The starting design is a 64-residue helical minibinder set against an RNA-directed DNA polymerase from Tanacetum cinerariifolium, or possibly one domain of it.

Target: MQTQTSNTLHNAIMEAGGKDRPPMLAPGNYVQWRSRIKRYIDTKPNHERIHYYLKNPPYKFTWADKEVPISEGSSVTTTETYMENYKNVSQDIRDQLNAEAEAVQIILTGIDNDIYSIVDACPNACEMWKAIERLKQGESINVQDLETNLY

Starting design: LGQITDLMIEFLKEEKPDLYERMKDEFGYDEDKPDGENARRFRRSLLRVLANTRIGREFLAWLQ

Modelled complex:
Amino acid sequence: MQTQTSNTLHNAIMEAGGKDRPPMLAPGNYVQWRSRIKRYIDTKPNHERIHYYLKNPPYKFTWADKEVPISEGSSVTTTETYMENYKNVSQDIRDQLNAEAEAVQIILTGIDNDIYSIVDACPNACEMWKAIERLKQGESINVQDLETNLY
Amino acid sequence: LGQITDLMIEFLKEEKPDLYERMKDEFGYDEDKPDGENARRFRRSLLRVLANTRIGREFLAWLQ
Repeated sequence: MQTQTSNTLHNAIMEAGGKDRPPMLAPGNYVQWRSRIKRYIDTKPNHERIHYYLKNPPYKFTWADKEVPISEGSSVTTTETYMENYKNVSQDIRDQLNAEAEAVQIILTGIDNDIYSIVDACPNACEMWKAIERLKQGESINVQDLETNLY
Repeated sequence: LGQITDLMIEFLKEEKPDLYERMKDEFGYDEDKPDGENARRFRRSLLRVLANTRIGREFLAWLQ
């Protein structure tokens, strides 16, 4: 019972939207697809950050310090350590994380199920992008070699 | 993978709690065992939700 409901949900995940969607990677078309993806990103308000996270790992939450009063209402403080999370970091850091999340979505919506199964273990957009490049550059080189031999 | 899927978990808890509970049960996700195989499978399924679905687009809008 749960398996069938989950399959319905998972199948809906890959359903293509009609408009404003990233280009799909076709066999033997990686170089053109890569260029089209980059042009698609250029239409986004945060395109510079999205491009950055195709090549760089995301901001990583770390331990930080804050000053807390030694007693309620006191002007004397002590330092406590806390772990950063999305709610307690600056808006600039949230904007970085948002751009990386959008990079991940753009990559995942532009590939088919076979490639998806390869990249869904990657830790971030940068690793997904590199994995696709390595996988497809061999394929694209073979297509280019064949076309050159025909010419 | 962890940070994006952590955010998706927070989104689902806040905006889609019935869906979160169904997915958690389906994958056997235990919040107290975040490094196990069940947690990895659950987080991979969240990436599928993110990709080009209504829920994934809602998540990205929620981040804004």

The binder's first helix lies against target Phe61, Tyr86 and Val104, and its second reaches target Ser6 and His10. The third covers target Leu108, Tyr116 and Asp120, while the fourth meets target Tyr86, Ala101 and Gln105. All structures and binding effects here are computed, not measured. Each round mutates the binder's parent sequence, the best so far.

Round 1 combines Glu26Leu and Ala51Asn. Glu26 hydrogen-bonds to target Ser6, and Ala51 rests on target Leu108. The pair is predicted to be strongly deleterious, and no reliable complex emerges. Leucine cannot keep the hydrogen bond, and asparagine may be too large or polar for its site.

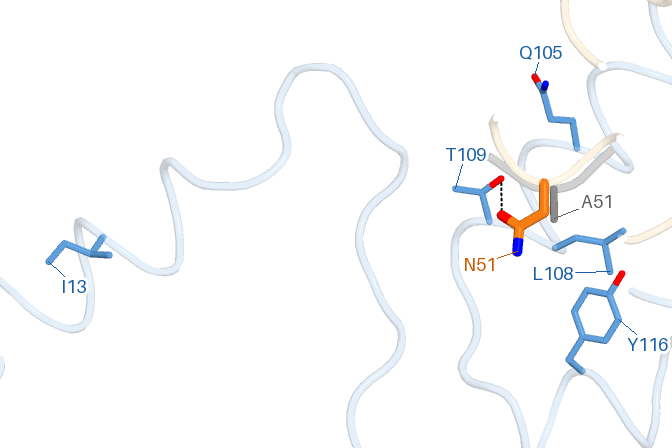
Ala51Asn near target Leu108 and Thr109, with the old side chain gray, the new one orange and target residues blue. Dashes in these pictures mark polar contacts in a single prediction; some don't hold up in repeat predictions, and the text doesn't count them.

Round 2 introduces Ile4Asn and Arg48Ile, at residues touching target Val104 and Tyr116, respectively. The calculation strongly disfavors the variant and cannot place it with confidence. Losing a hydrophobic contact, a long basic side chain, or both could be responsible.

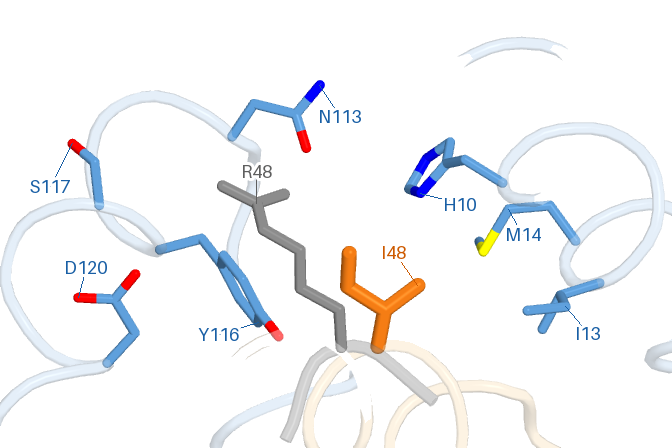
Arg48Ile with target Asn113 and Tyr116.

In round 3, Leu7Trp replaces a contact with target Tyr86, and Arg48Tyr one with target Tyr116. The result is a poorer predicted binder. Trp7 additionally reaches target Phe61 and Leu97, but binder Gln3 loses its hydrogen bonds to the target backbone, perhaps displaced by the larger ring. Tyr48 keeps a backbone hydrogen bond to target Tyr116 but not the packing.

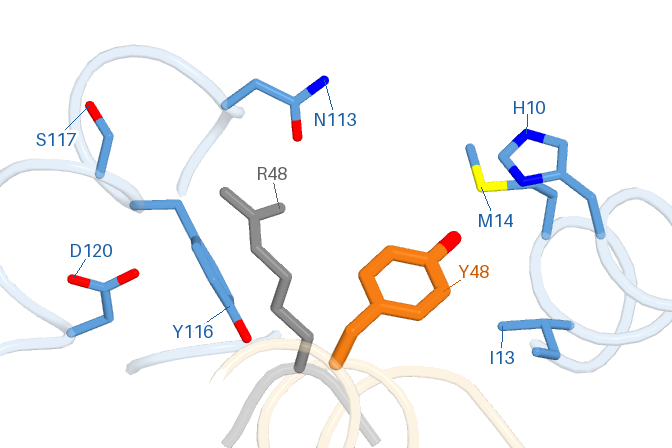
Arg48Tyr with target Asn113 and Tyr116.

Round 4 pairs Arg48Tyr with Leu50Ser, where the leucine lies against target Val104 and Gln105. The predicted effect is strongly negative, with no dependable binding mode. Since Tyr48 still allowed one in round 3, suspicion falls on the small, polar serine.

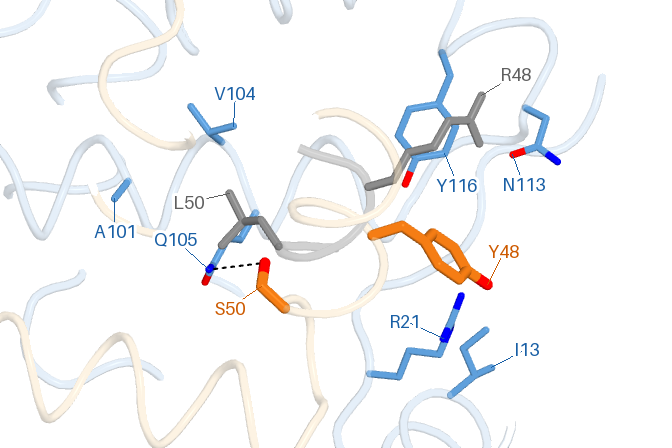
Arg48Tyr and Leu50Ser with target Val104, Gln105 and Tyr116.

Round 5 tests Glu26Thr, at the contact with target Ser6, and Leu60Glu, at a residue nestled against target Ala101, Glu102 and Gln105. These mutations are expected to reduce affinity greatly, and the placement becomes uncertain. Glu60 would plausibly be repelled by target Glu102.

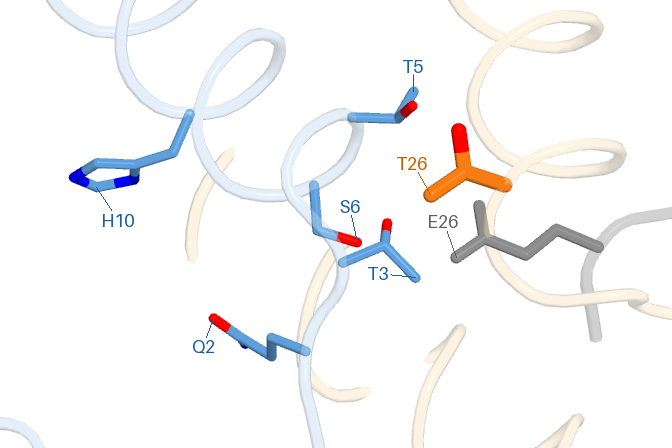
Glu26Thr with target Ser6 and His10.

Round 6 enlarges two neighbors through Leu50Phe and Ala51Val, whose original side chains cover target Val104, Gln105 and Leu108. The variant is a far poorer predicted binder, lacking a well-defined complex. Their combined bulk may hold the binder off the target helix.

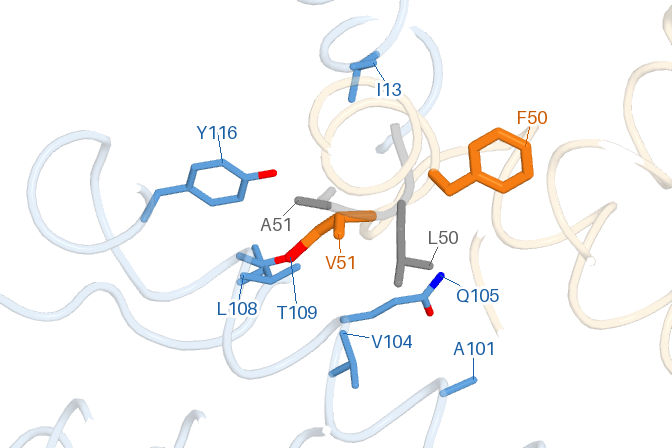
Leu50Phe and Ala51Val with target Val104, Gln105 and Leu108.

In round 7, Leu50Asn alters the same contact with target Val104 and Gln105, while Ile55Gly changes a residue with no lasting target contact. The calculation heavily disfavors them and finds no convincing arrangement. Polarity at position 50 is again suspect, although glycine could also loosen the fourth helix.

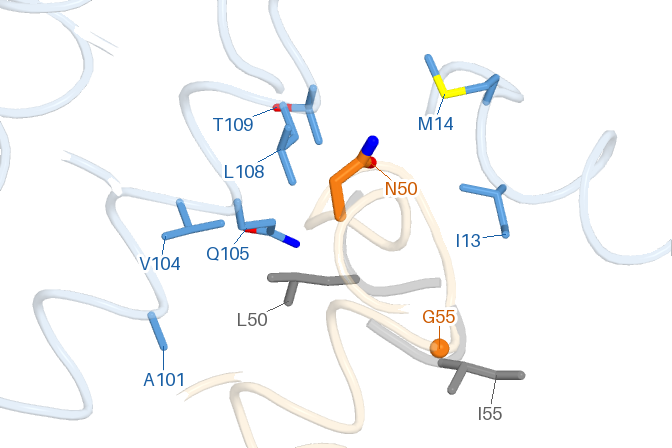
Leu50Asn and Ile55Gly, overlaid on the parent's pose, with target Val104 and Gln105.

Round 8 applies Leu50Met and Ala51Gly to the residues facing target Val104, Gln105 and Leu108. This combination is predicted to be beneficial and becomes the parent sequence. Met50 now spans those target residues, while Gly51 only grazes the surface, and binder Arg57 gains a hydrogen bond to the backbone of target Asp20. Removing a methyl group may make room for the flexible methionine, but neither mutation is tested alone.

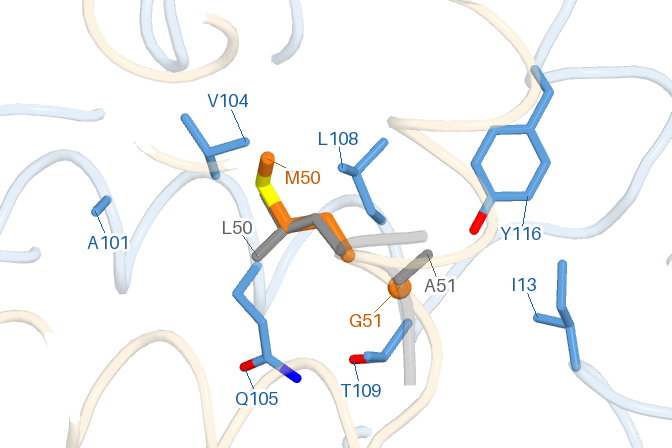
Leu50Met and Ala51Gly with target Val104, Gln105 and Leu108.

Round 9 adds Met50Phe at that patch, together with Gln3Asn, where the glutamine hydrogen-bonds to the backbone of target Tyr59 and Phe61. The predicted effect is neutral, and the parent stays. Asn3 keeps the bond to Tyr59, Phe50 makes only glancing contact, and binder Arg40 gains a salt bridge to target Asp120. Phenylalanine therefore seems tolerable beside Gly51, suggesting that Val51 contributed to the loss in round 6.

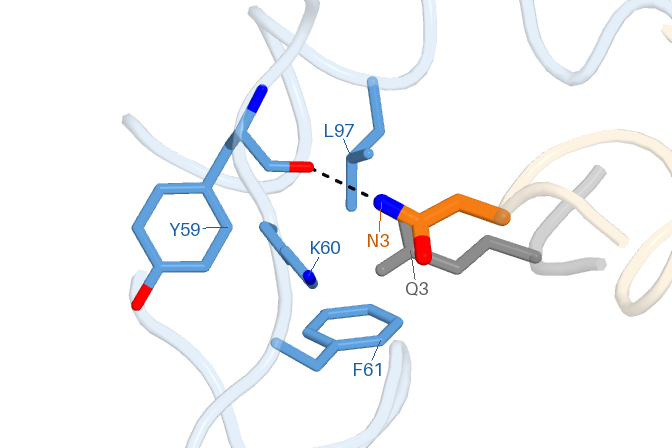
Gln3Asn with target Tyr59 and Phe61.

Round 10 brings Arg22Leu and Met23Gln. Arg22 brushes target Thr8 and Leu9, and Met23 rests against Leu9. Predicted affinity is essentially unchanged, so neither is kept. Both new residues lack persistent target contacts, implying that this edge contributes little.

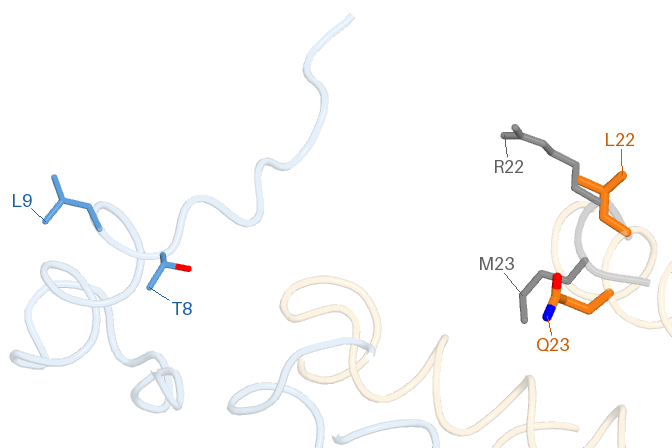
Arg22Leu and Met23Gln with target Thr8 and Leu9.

Round 11 combines Arg57Asn and Leu63His. Arg57 forms a salt bridge with target Asp20 but sits near the like-charged target Lys44, and Leu63 touches target Tyr86, also bonding to it through its backbone. The pair is predicted to be neutral and is not retained. Asn57 leaves the interface, whereas His63 preserves the Tyr86 contacts and hydrogen-bonds to target Asn98. Gains and losses may cancel.

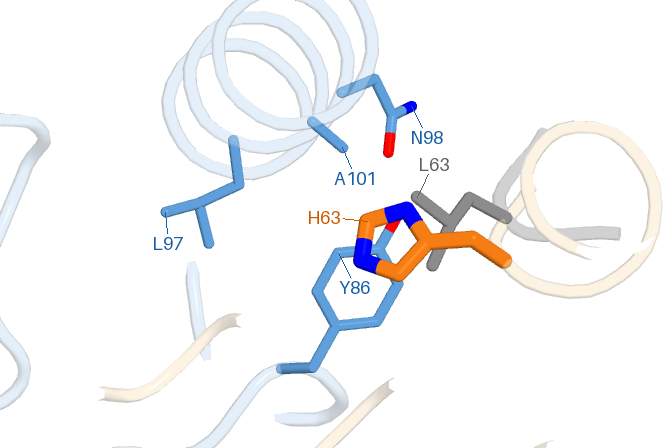
Leu63His with target Tyr86 and Asn98.

Round 12 makes Arg22Lys, near target Thr8 and Leu9, and Leu60Phe, against target Ala101, Glu102 and Gln105. Affinity is expected to fall sharply, and no trustworthy complex forms. Because position 22 tolerated leucine, an oversized ring at 60 is the likelier cause.

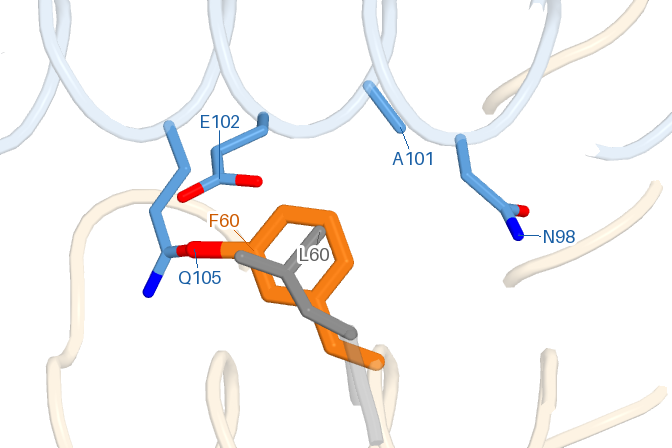
Leu60Phe with target Ala101, Glu102 and Gln105.

In round 13, Arg48Lys changes the residue lying on target Tyr116, and Phe59Ala one that skims target Ala101. The predicted effect is strongly negative. Lys48 still contacts Tyr116, but the binder shifts, and its Met50 loses target Leu108. Phe59 may support the binder's own fold, although lysine's share of the loss is unresolved.

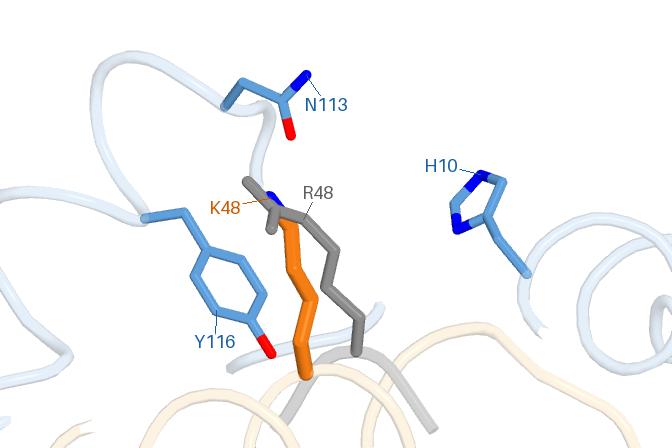
Arg48Lys with target Asn113 and Tyr116.

Round 14 introduces Arg44Phe and Arg54Glu. Arg44 forms a salt bridge with target Asp120, while Arg54 has no regular partner on the target. The mutations are predicted to be deleterious. Phe44 still touches Asp120 but cannot pair with its charge, the probable cost, and Glu54 merely brushes target Ala16.

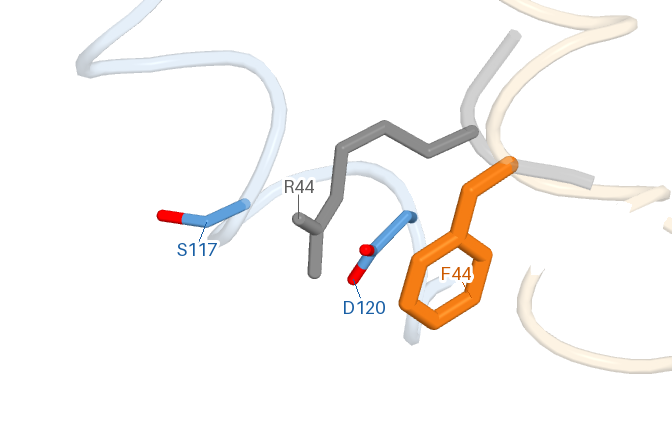
Arg44Phe with target Ser117 and Asp120.

Round 15 joins Phe27Tyr, at a residue without stable target contact in the parent, to Arg57Gln, at the partner of target Asp20. The calculation favors this variant, which becomes the parent sequence. Tyr27 stays off the target, and Gln57 lightly touches target Gln105. Binder Leu1 leaves target Pro123, while binder Arg40 pairs with target Asp120 and binder Arg44 reaches target Tyr116. Similar rearrangements accompanied neutral rounds, so the contacts do not fully explain the gain.

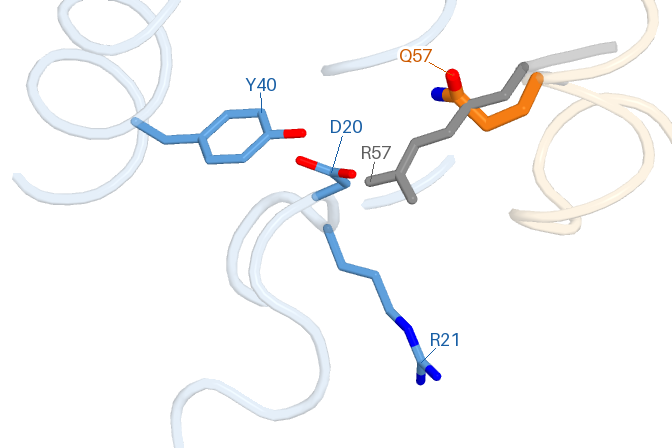
Arg57Gln with target Asp20 and Arg21.

Round 16 tests Arg48Ala and Leu63Glu. Arg48 now hydrogen-bonds to target Asn113 besides touching Tyr116, and Leu63 lies on target Tyr86. The variant is a much poorer predicted binder and cannot be positioned reliably. Alanine lacks arginine's reach, and a carboxylate may suit the aromatic neighbor poorly.

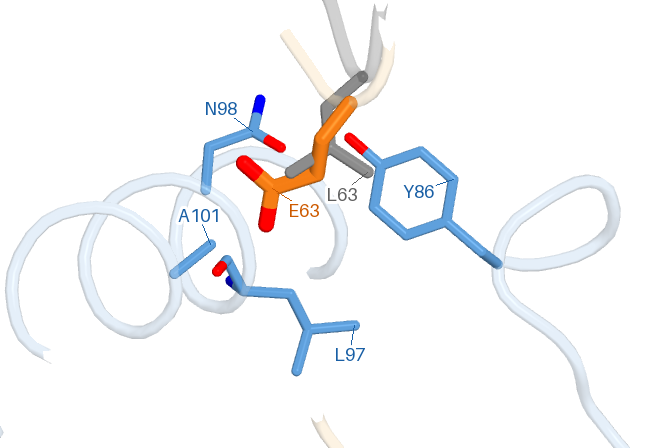
Leu63Glu, overlaid on the parent's pose, with target Tyr86 and Asn98.

Round 17 applies Gln3Leu, at the link to the backbone of target Tyr59 and Phe61, and Leu63Pro, beside target Tyr86. Both together are predicted to be highly deleterious, leaving the complex unresolved. Leucine's side chain cannot form hydrogen bonds, and proline may distort the end of the helix.

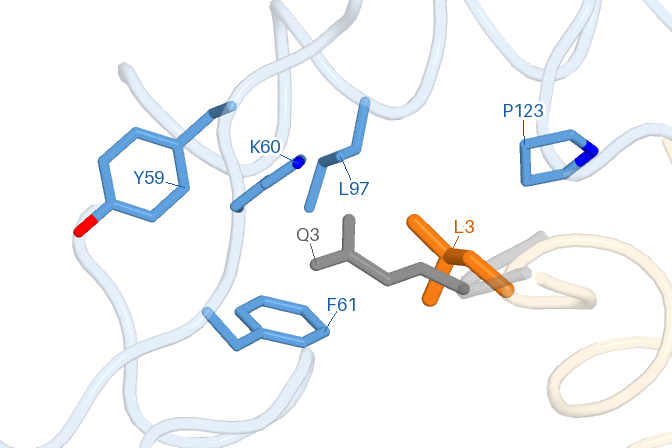
Gln3Leu, overlaid on the parent's pose, with target Tyr59 and Phe61.

Round 18 combines Phe59Met and Leu63Phe, at residues that graze target Ala101 and contact target Tyr86, respectively. They are expected to reduce affinity substantially. Phe63 preserves the Tyr86 contacts and Met59 sits off the target, but binder Ile4 loses target Val104 and binder Arg40 loses target Asp120. As in round 13, replacing Phe59 may disturb the binder's internal packing.

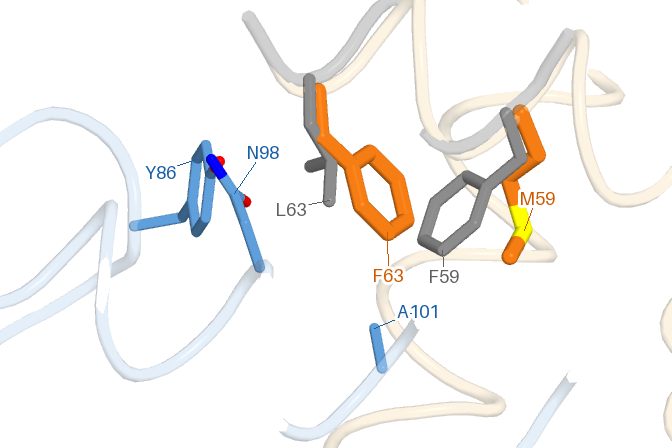
Phe59Met and Leu63Phe, with the parent overlaid on the new pose, near target Tyr86 and Ala101.

The best design comes from round 15 and carries Phe27Tyr, Leu50Met, Ala51Gly and Arg57Gln. It is a far better predicted binder than the start, with a confidently modelled interface.

Final design: LGQITDLMIEFLKEEKPDLYERMKDEYGYDEDKPDGENARRFRRSLLRVMGNTRIGQEFLAWLQ

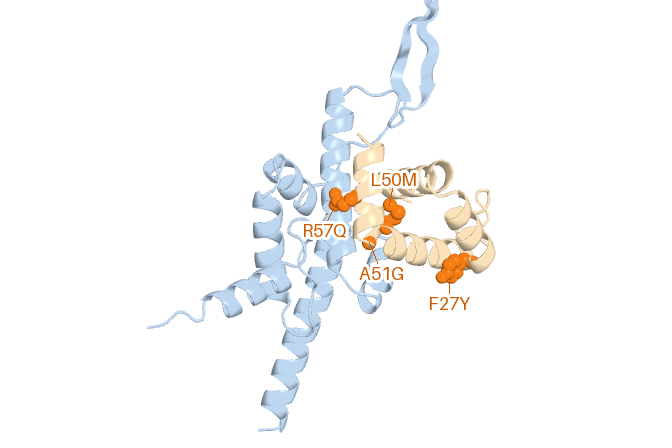
The final complex, with the target pale blue, the binder pale orange and side chains that differ from the start as orange spheres.

For this target, the predictions favor aliphatic binder side chains along the helix bearing target Ala101, Val104 and Leu108, supplied by Ile4, Leu60 and the unmutated Leu47. Binder Leu7 and Leu63 meet target Tyr86, with histidine apparently tolerated at 63. Polar anchors complete the interface: an amide at binder position 3 for the backbone around target Tyr59, arginines at 40 and 44 for target Asp120, and arginine at 48 for target Asn113 and Tyr116. Methionine at 50 beside glycine at 51 is favored, as is retaining Phe59.

Because mutations came in pairs, the cautions are inferences. The predictions argue against small polar residues at binder position 50, added bulk at 7 or 51, an acid or aromatic ring at 60, glutamate or proline at 63, and replacing the arginines at 44 and 48.